A nanobody against a blue copper domain protein

The starting design is a nanobody that rests all three of its binding loops (CDRs), along with part of its framework, on a blue (type 1) copper domain-containing protein from Bdellovibrionales. The structures and effects described here are computed rather than measured, and real binding may differ.

The target sequence, which may be a single domain of the protein: MKYAILVCLMFSAHVQAGEHTVTQKDKKFSQTEIKIKVGDSISFKNDEKDVTHNVYSLGPTNEFELKSQAPGEVSKVEFKKPGTTDVECAIHTGMKLKVTVEK

The starting nanobody: QVQLQESGGGLVQAGGSLRLSCAASGRTSSTYRFGWFRQAPGTEREFVAAILLKTGSTYYADSVKGRFTISIDKAKNTVYLQMNSLKPEDTAVYYCAAGAAEYRGGRRDYWGQGTQVTVSS

Modelled complex:
């Protein structure tokens, strides 16, 4: 009979920065709201066939401007501060996304 | 609320120039973006140009790059579209648009009533 030694391994949960994807297609973001945590990133993917977008944040926190974003381009943005920011396309005024960044 | 009034449209020969003006009035202190859009009969309204007030960044449709310039006189709350080297394809009703933060939160887009630009060959 072999002795079985039960080793109880305690795994520490490490909080890692999340990665999220938001796509643009049919002149819309894939969602109207997203909740993420401080340090998370969002990859903005232009999933259009032949439409160029722009993506910018109004601030006051996590301000950014992605310049022209051609079909198929992916641009990753890290959100370093808690708070809510509005993300828009300057080309297509109906494209709006609210990002809430939680501690 | 924000009211927008376009002016400066008219008839011009191909190769000519026009300057459109958009006078903004009302609660203008919360505006963060101005833009110009146009619509020819039987087509969807299309983007022409935009300016972000905080950064001064400008964006243009490919069809007008190098020919059109958006600008703003903040003291007069007036946005301009300088249109050079006009082509018959530029014939449309031109609309001014503004994005503004609402008094009670949120954001809203405002539109002018349009000014006609006609480019003859």
């Amino acid at each position: 009979m072999k002795y079985a030694i039960l080793v109880c391994l305690m795994f520490s949960a490490h909080v890692q920065a999340g990665e999220h994807t938001v796509t643009q297609k049919d002149k819309k973001f894939s969602q109207t709201e997203i909740k993420i945590k401080v340090g998370d990133s969002i990859s903005f993917k232009n999933d259009e066939k032949d439409v160029t977008h722009n993506v910018y944040s109004l601030g006051p926190t996590n301000e950014f401007e992605l310049k022209s974003q051609a079909p198929g381009e992916v641009s990753k943005v890290e959100f370093k501060k808690p708070g809510t920011t509005d993300v828009e396309c300057a080309i297509h005024t109906g494209m709006k996304l609210k990002v809430t960044v939680e501690k | 609320q924000v009211q927008l009034q376009e002016s400066g449209g008219g008839l011009v020969q191909a190769g000519g120039s026009l300057r459109l003006s958009c006078a903004a009035s009302g609660r203008t202190s919360s505006t963060y973006r101005f833009g110009w859009f146009r619509q020819a009969p039987g087509t969807e309204r299309e983007f022409v140009a935009a300016i972000l007030l905080k950064t001064g960044s400008t964006y243009y449709a490919d069809s007008v790059k190098g020919r059109f310039t958006i600008s703003i006189d903040k003291a007069k709350n007036t946005v301009y579209l300088q249109m050079n080297s006009l082509k018959p394809e530029d014939t449309a009703v031109y609309y001014c648009a503004a994005g503004a933060a609402e008094y009670r939160g949120g954001r809203r887009d405002y539109w002018g009533q349009g000014t006609q630009v006609t480019v003859s060959s």

Residues are numbered sequentially along each chain, with no antibody numbering scheme. In the binder's CDR1, Y32 and R33 both engage target E88. In CDR2, L52 lies against target Y56 and E65, K54 pairs with target E63, and T55, S57 and Y59 hydrogen bond to target E65. CDR3 forms salt bridges from R107 to target D86 and E88 and from D109 to target K96. Framework residues F37 and F47 cover target T93 and I91, respectively. Mutations are always in the binder, and each trial is compared with the working design, the best so far.

Is predicted binding tighter or looser after D109Y? Looser. This CDR3 position gives up its salt bridge with target K96, and the tyrosine leans on target T93 instead. Binder R33 and R107 gain hydrogen bonds, while Y32 and K54 lose packing against target L58 and E63. The bulky ring may unsettle the wider fit, so the lost bridge need not be the cause. The starting design stays.

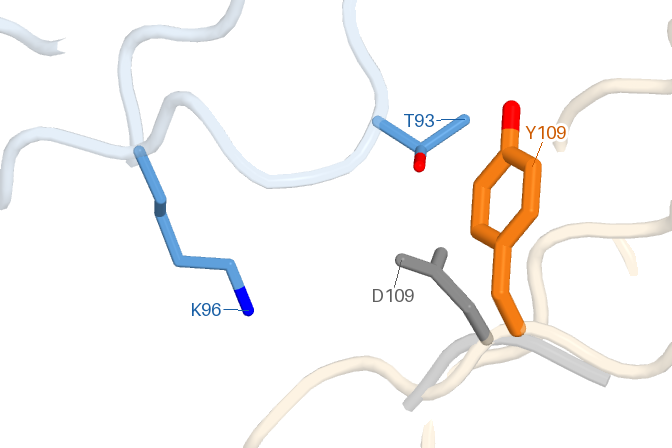
D109Y beside target T93 and K96, with the old side chain in gray, the new one in orange and target residues in blue. Throughout, dashed lines are the polar contacts of just the one model drawn; only those that persist from model to model count as bonds in the text.

Compared with the working design, does the version with T55S and R107G have improved predicted binding? Yes, it improves. Serine keeps threonine's hydrogen bond to target E65. Glycine surrenders arginine's salt bridges with target D86 and E88, but also removes a positive charge near target K96. The backbone of G107 now hydrogen bonds to K96, that of G106 bonds to D86, and binder Y32 reaches target Y56. A loop free to lie closer may explain the gain, though neither mutation is tested alone. Both are carried forward.

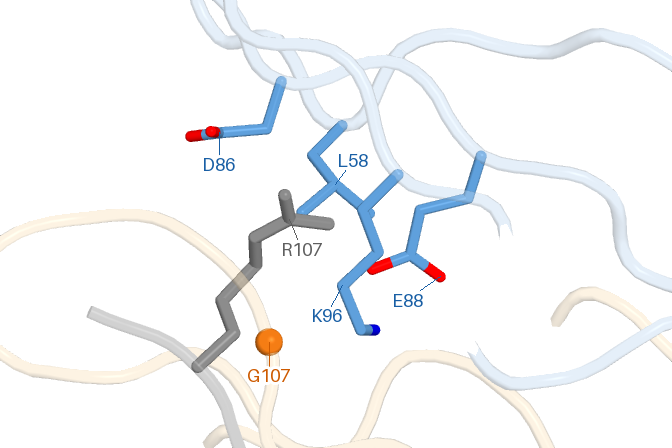
R107G with target L58, D86, E88 and K96.

How does predicted affinity change with L52T and G107R? It falls sharply, and the model cannot place the binder reliably. Threonine shortens the CDR2 side chain that lay against target Y56 and E65, while arginine returns to the spot where glycine's backbone bonded to target K96. The starting design accommodated that arginine, which casts suspicion on L52T or the combination. Neither is kept.

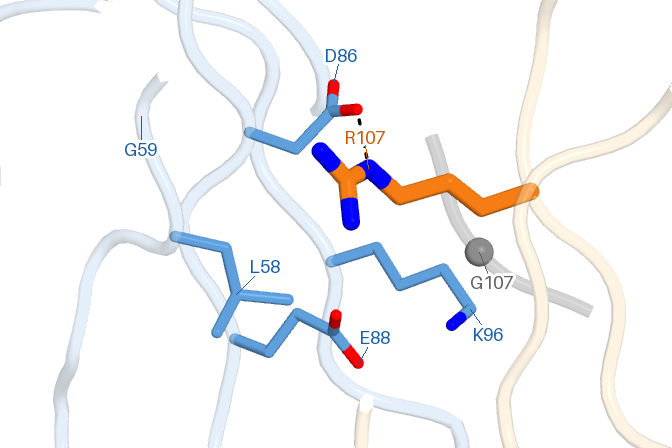
G107R with target L58, G59, D86, E88 and K96.

Would A50L be a gain or a loss for predicted binding? A large loss, leaving no dependable docking arrangement. The binder's A50, in CDR2, only grazes target A90. Such light contact can look like room to fill, but leucine probably crowds the target or neighboring binder side chains. Alanine stays.

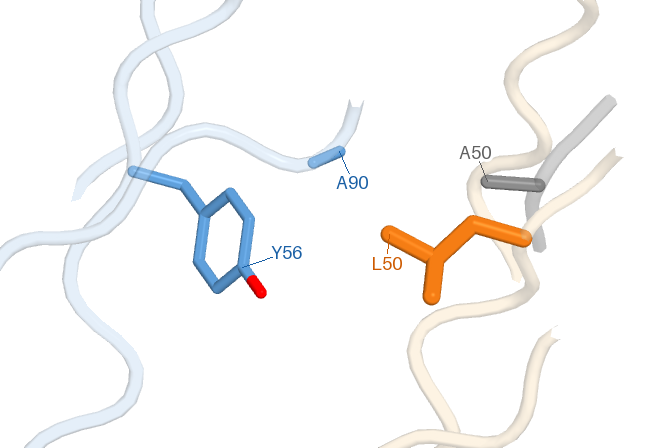
A50L with target Y56 and A90.

If Y32K and Y59R were made, would predicted binding suffer? Yes, severely, and the binder's placement becomes uncertain. Y32 sat against target Y56, L58 and E88 and hydrogen bonded to E88. Y59 bonded to target N54 and E65 and packed against N54, K67 and A90. Flexible positive side chains may be poor substitutes for these rings even beside acids, and arginine could repel target K67. The blame cannot be divided, and both mutations are dropped.

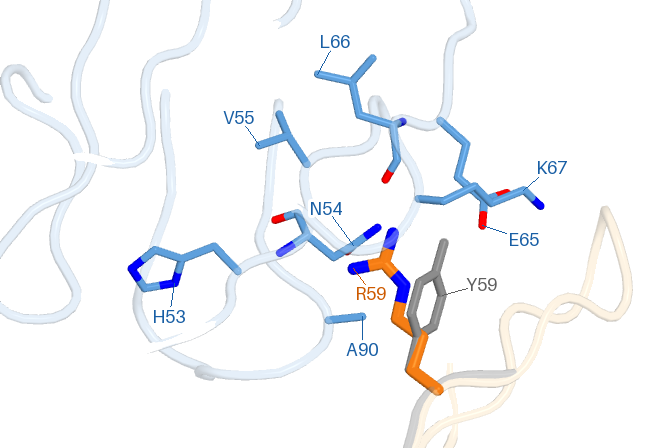
Y59R, with the variant laid onto the earlier design's pose, near target N54, E65, K67 and A90.

Tighter or looser in the model after Y59I and D109E? Tighter. Isoleucine forfeits tyrosine's hydrogen bonds but packs against target N54, A90 and I91, a partly nonpolar patch that plausibly suits it. Glutamate loses the salt bridge to target K96 and rests on target T93, near the like charge of target E88. That exchange offers no obvious advantage, and the credit cannot be separated, but the lost polar contacts appear dispensable here. Both mutations join the working design.

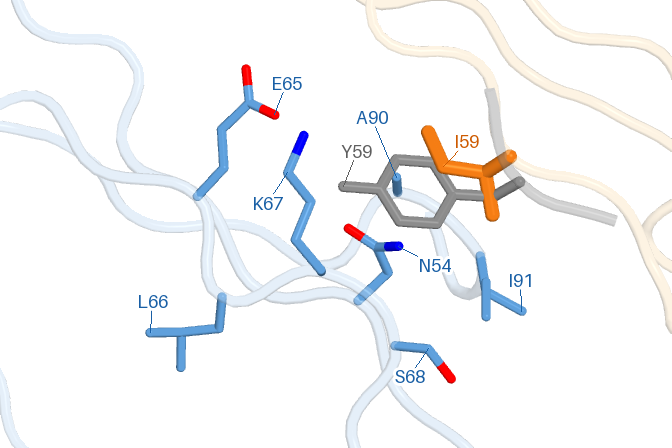
Y59I with target N54, E65, K67, A90 and I91.

Does the version with L52V and S57K improve on the working design's predicted binding? No, it declines steeply, with no trustworthy model of the complex. Valine has less reach than the leucine that touched target Y56 and E65. The binder's S57 was hydrogen bonding to target E65 and K67, and a lysine there may be too long and may repel K67. Both mutations are discarded.

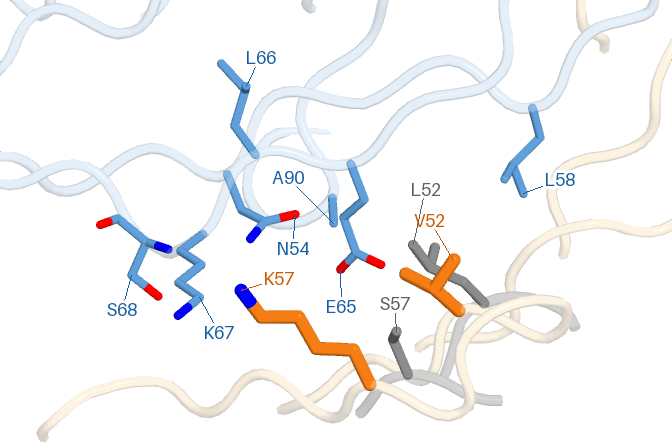
S57K and L52V with target N54, L58, E65, K67 and A90.

What happens to predicted affinity with Y32F? It falls a long way. Phenylalanine keeps the ring contacts with target Y56, L58 and E88, but lacks the hydroxyl that bonded to E88. Since this is the only mutation, it suggests that packing alone is not enough: a carboxylate covered by a ring probably needs a polar partner. Tyrosine stays.

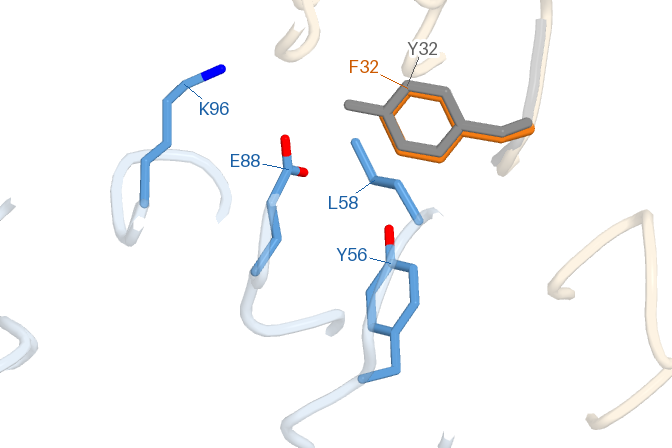
Y32F with target Y56, L58, E88 and K96.

Is S55Y expected to be a gain or a loss for binding? A gain. Serine offered a hydrogen bond to target E65, whereas tyrosine spreads across target Y56, E63, F64 and E65. It also hydrogen bonds to target S57 and to the backbone of both that residue and F64. Binder L52 picks up target A90, although binder S57 lets go of target K67. The ring seems to fill unused surface while its hydroxyl anchors it. Y55 is carried forward.

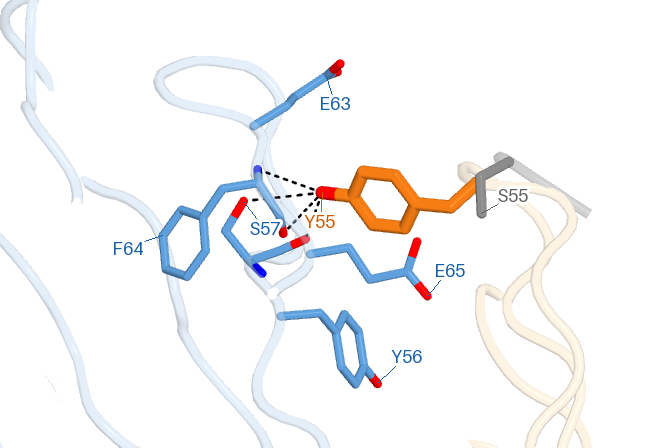
S55Y with target Y56, S57, E63, F64 and E65.

Would binding suffer in the model if Y32D and Y55R were made? Yes, badly. Aspartate retains only the contact with target L58 and loses the bond to target E88, which it would tend to repel. Arginine merely brushes target L58, E63 and E65, forming no salt bridge in place of tyrosine's network. CDR3 contacts also shift, with binder G106 releasing target D86. Either lost ring could account for the drop, and both tyrosines remain.

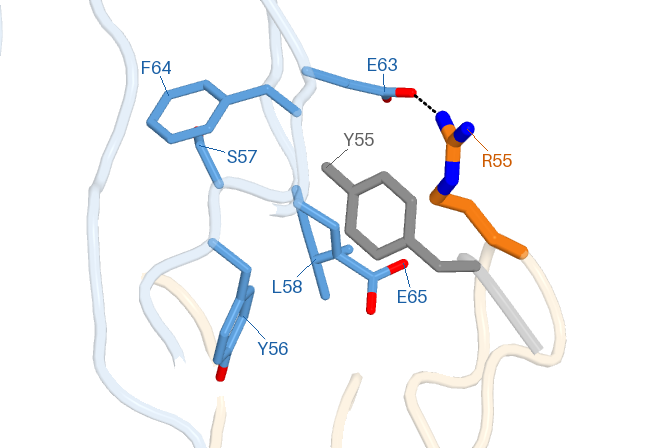
Y55R with target Y56, S57, L58, E63, F64 and E65.

Does L52G make modelled binding tighter or looser? Much looser. Leucine lay across target Y56, E65 and A90. Without it the binder docks differently, and glycine makes only glancing contact with target L58 and E63. This single mutation suggests that leucine's nonpolar bulk helps seat the whole binder, so it is retained.

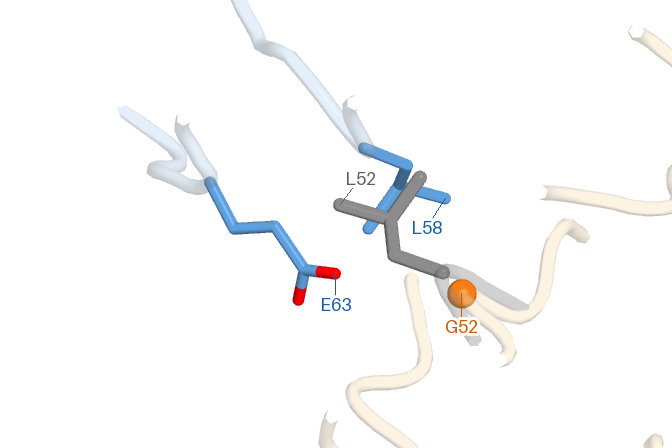
L52G, with the old binder laid onto the new pose, near target L58 and E63.

Against the working design, is the version with Y32H and Y55H predicted to bind better? No, far worse. H32 preserves a hydrogen bond to target E88 and contact with target L58, but no longer packs against target Y56 or E88. H55 makes just a hydrogen bond to target E63. Histidine's smaller ring apparently cannot supply tyrosine's reach and coverage, though the two effects are not separated. Neither is adopted.

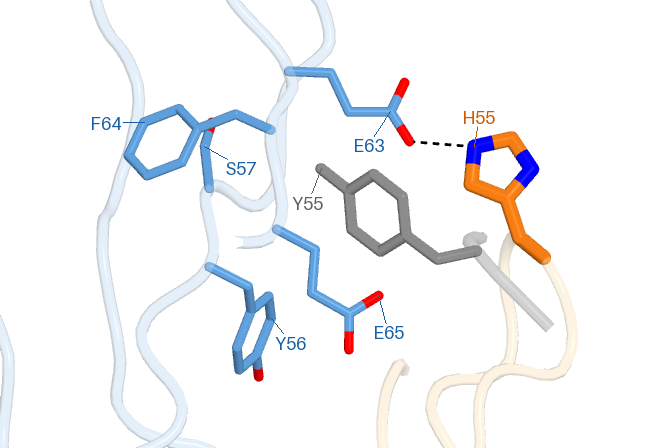
Y55H with target Y56, S57, E63, F64 and E65.

Which way does predicted affinity move with L52V and G105P? It falls. Valine holds on to target Y56 but misses E65 and A90. Proline, like the glycine it replaces in CDR3, scarcely meets target D86, yet binder G107 loses its backbone bond to target K96. Thinner packing, a stiffer loop or both may be responsible. The working design is unchanged.

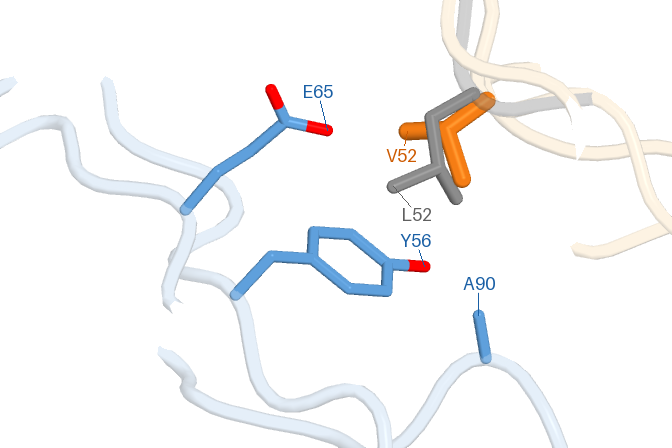
L52V with target Y56, E65 and A90.

Would L52Y and Y55G be a predicted gain or loss? A heavy loss, with no convincing placement on the target. Glycine removes the side chain that covered target Y56 and E63 through E65, and tyrosine at 52 may be too large for leucine's space. A ring at one CDR2 position does not seem to stand in for a ring at the other. Both mutations are set aside.

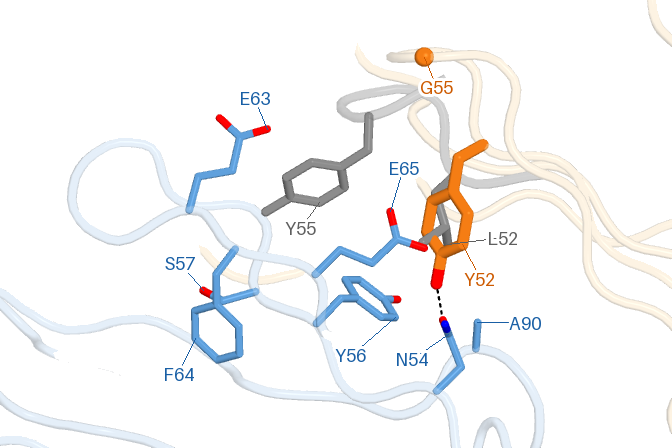
L52Y and Y55G with target Y56, S57, E63, F64, E65 and A90.

If S57V and E109G were made, is binding expected to suffer? Yes, greatly. Valine cannot replace serine's hydrogen bond to target E65 and hardly touches it. Glycine gives up the packing on target T93 and finds no lasting partner. Binder L52 also loses E65, and Y55 loses a bond to target S57, hinting that serine helps organize CDR2, though E109G may share the blame. Neither is kept.

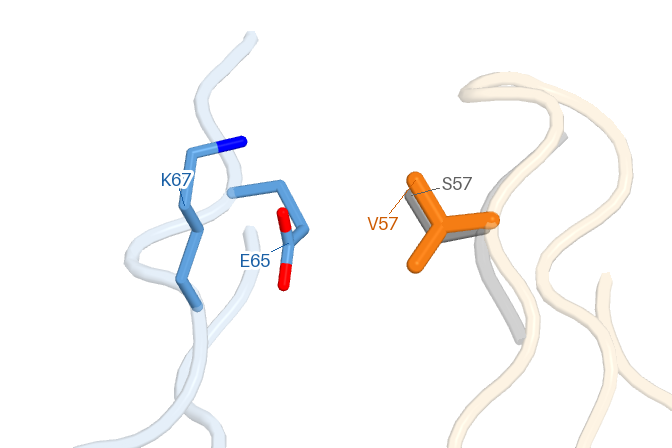
S57V with target E65 and K67.

Is binding computed to be tighter or looser after S57D and G105R? Far looser, and the model settles on no reliable arrangement. Aspartate puts a negative charge where serine bonded to target E65, which is probably repulsive. Arginine might pair with target D86, which glycine only skimmed, but it could also distort CDR3. Both are dropped.

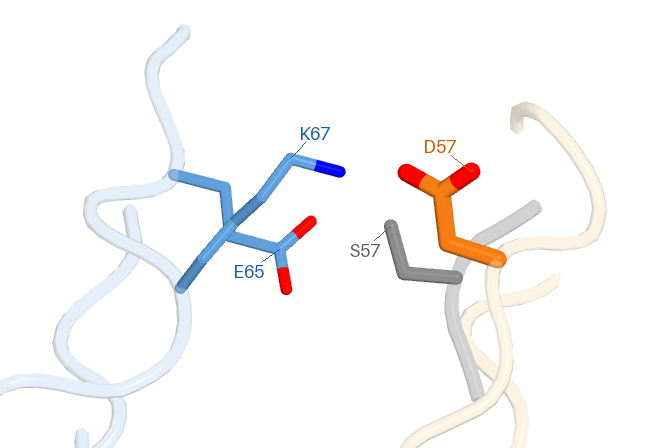
S57D with target E65 and K67.

The best design overall is the one reached with S55Y. It differs from the start by T55Y, Y59I, R107G and D109E, is predicted to bind far better, and has a confidently modelled interface.

Its sequence: QVQLQESGGGLVQAGGSLRLSCAASGRTSSTYRFGWFRQAPGTEREFVAAILLKYGSTIYADSVKGRFTISIDKAKNTVYLQMNSLKPEDTAVYYCAAGAAEYRGGGREYWGQGTQVTVSS

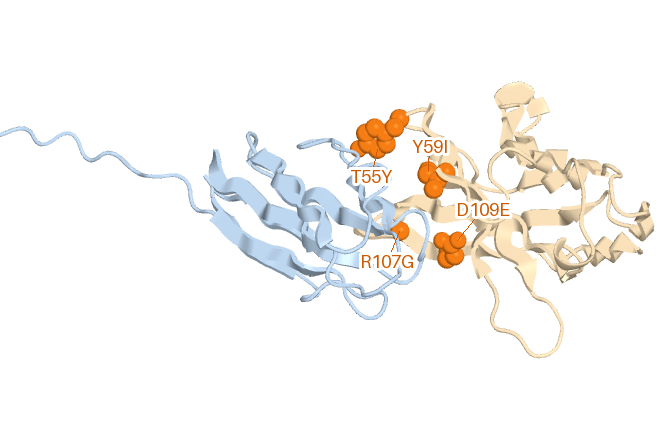
The whole final complex, with the target in pale blue, the binder in pale orange and side chains that differ from the start as orange spheres.

What does this target want from a binder? The predictions favor two tyrosines that both pack and hydrogen bond, binder Y32 at target E88 and binder Y55 across target Y56, S57 and E63 through E65. They also favor a medium nonpolar leucine at 52 and a small alanine at 50. Single mutations support each of these choices.

Paired mutations give less certain support to a small hydrogen bond donor at binder 57, facing target E65, and isoleucine at 59, against target N54 and I91. The same holds for glycine at 107, where the CDR3 backbone meets target D86 and K96, and glutamate at 109, on target T93. Binder R33 and K54 keep their salt bridges, and F37 and F47 their packing, but none of these is varied.

The predictions argue against losing the hydroxyl at binder 32, shrinking 52, enlarging 50, or trading the tyrosines for histidines or charged residues. Charge at 57 and replacements for glycine at 105 also fare poorly, though only in combinations. Despite the many acids at this site, close fit and well-placed hydrogen bonds appear to count for more than added positive charge.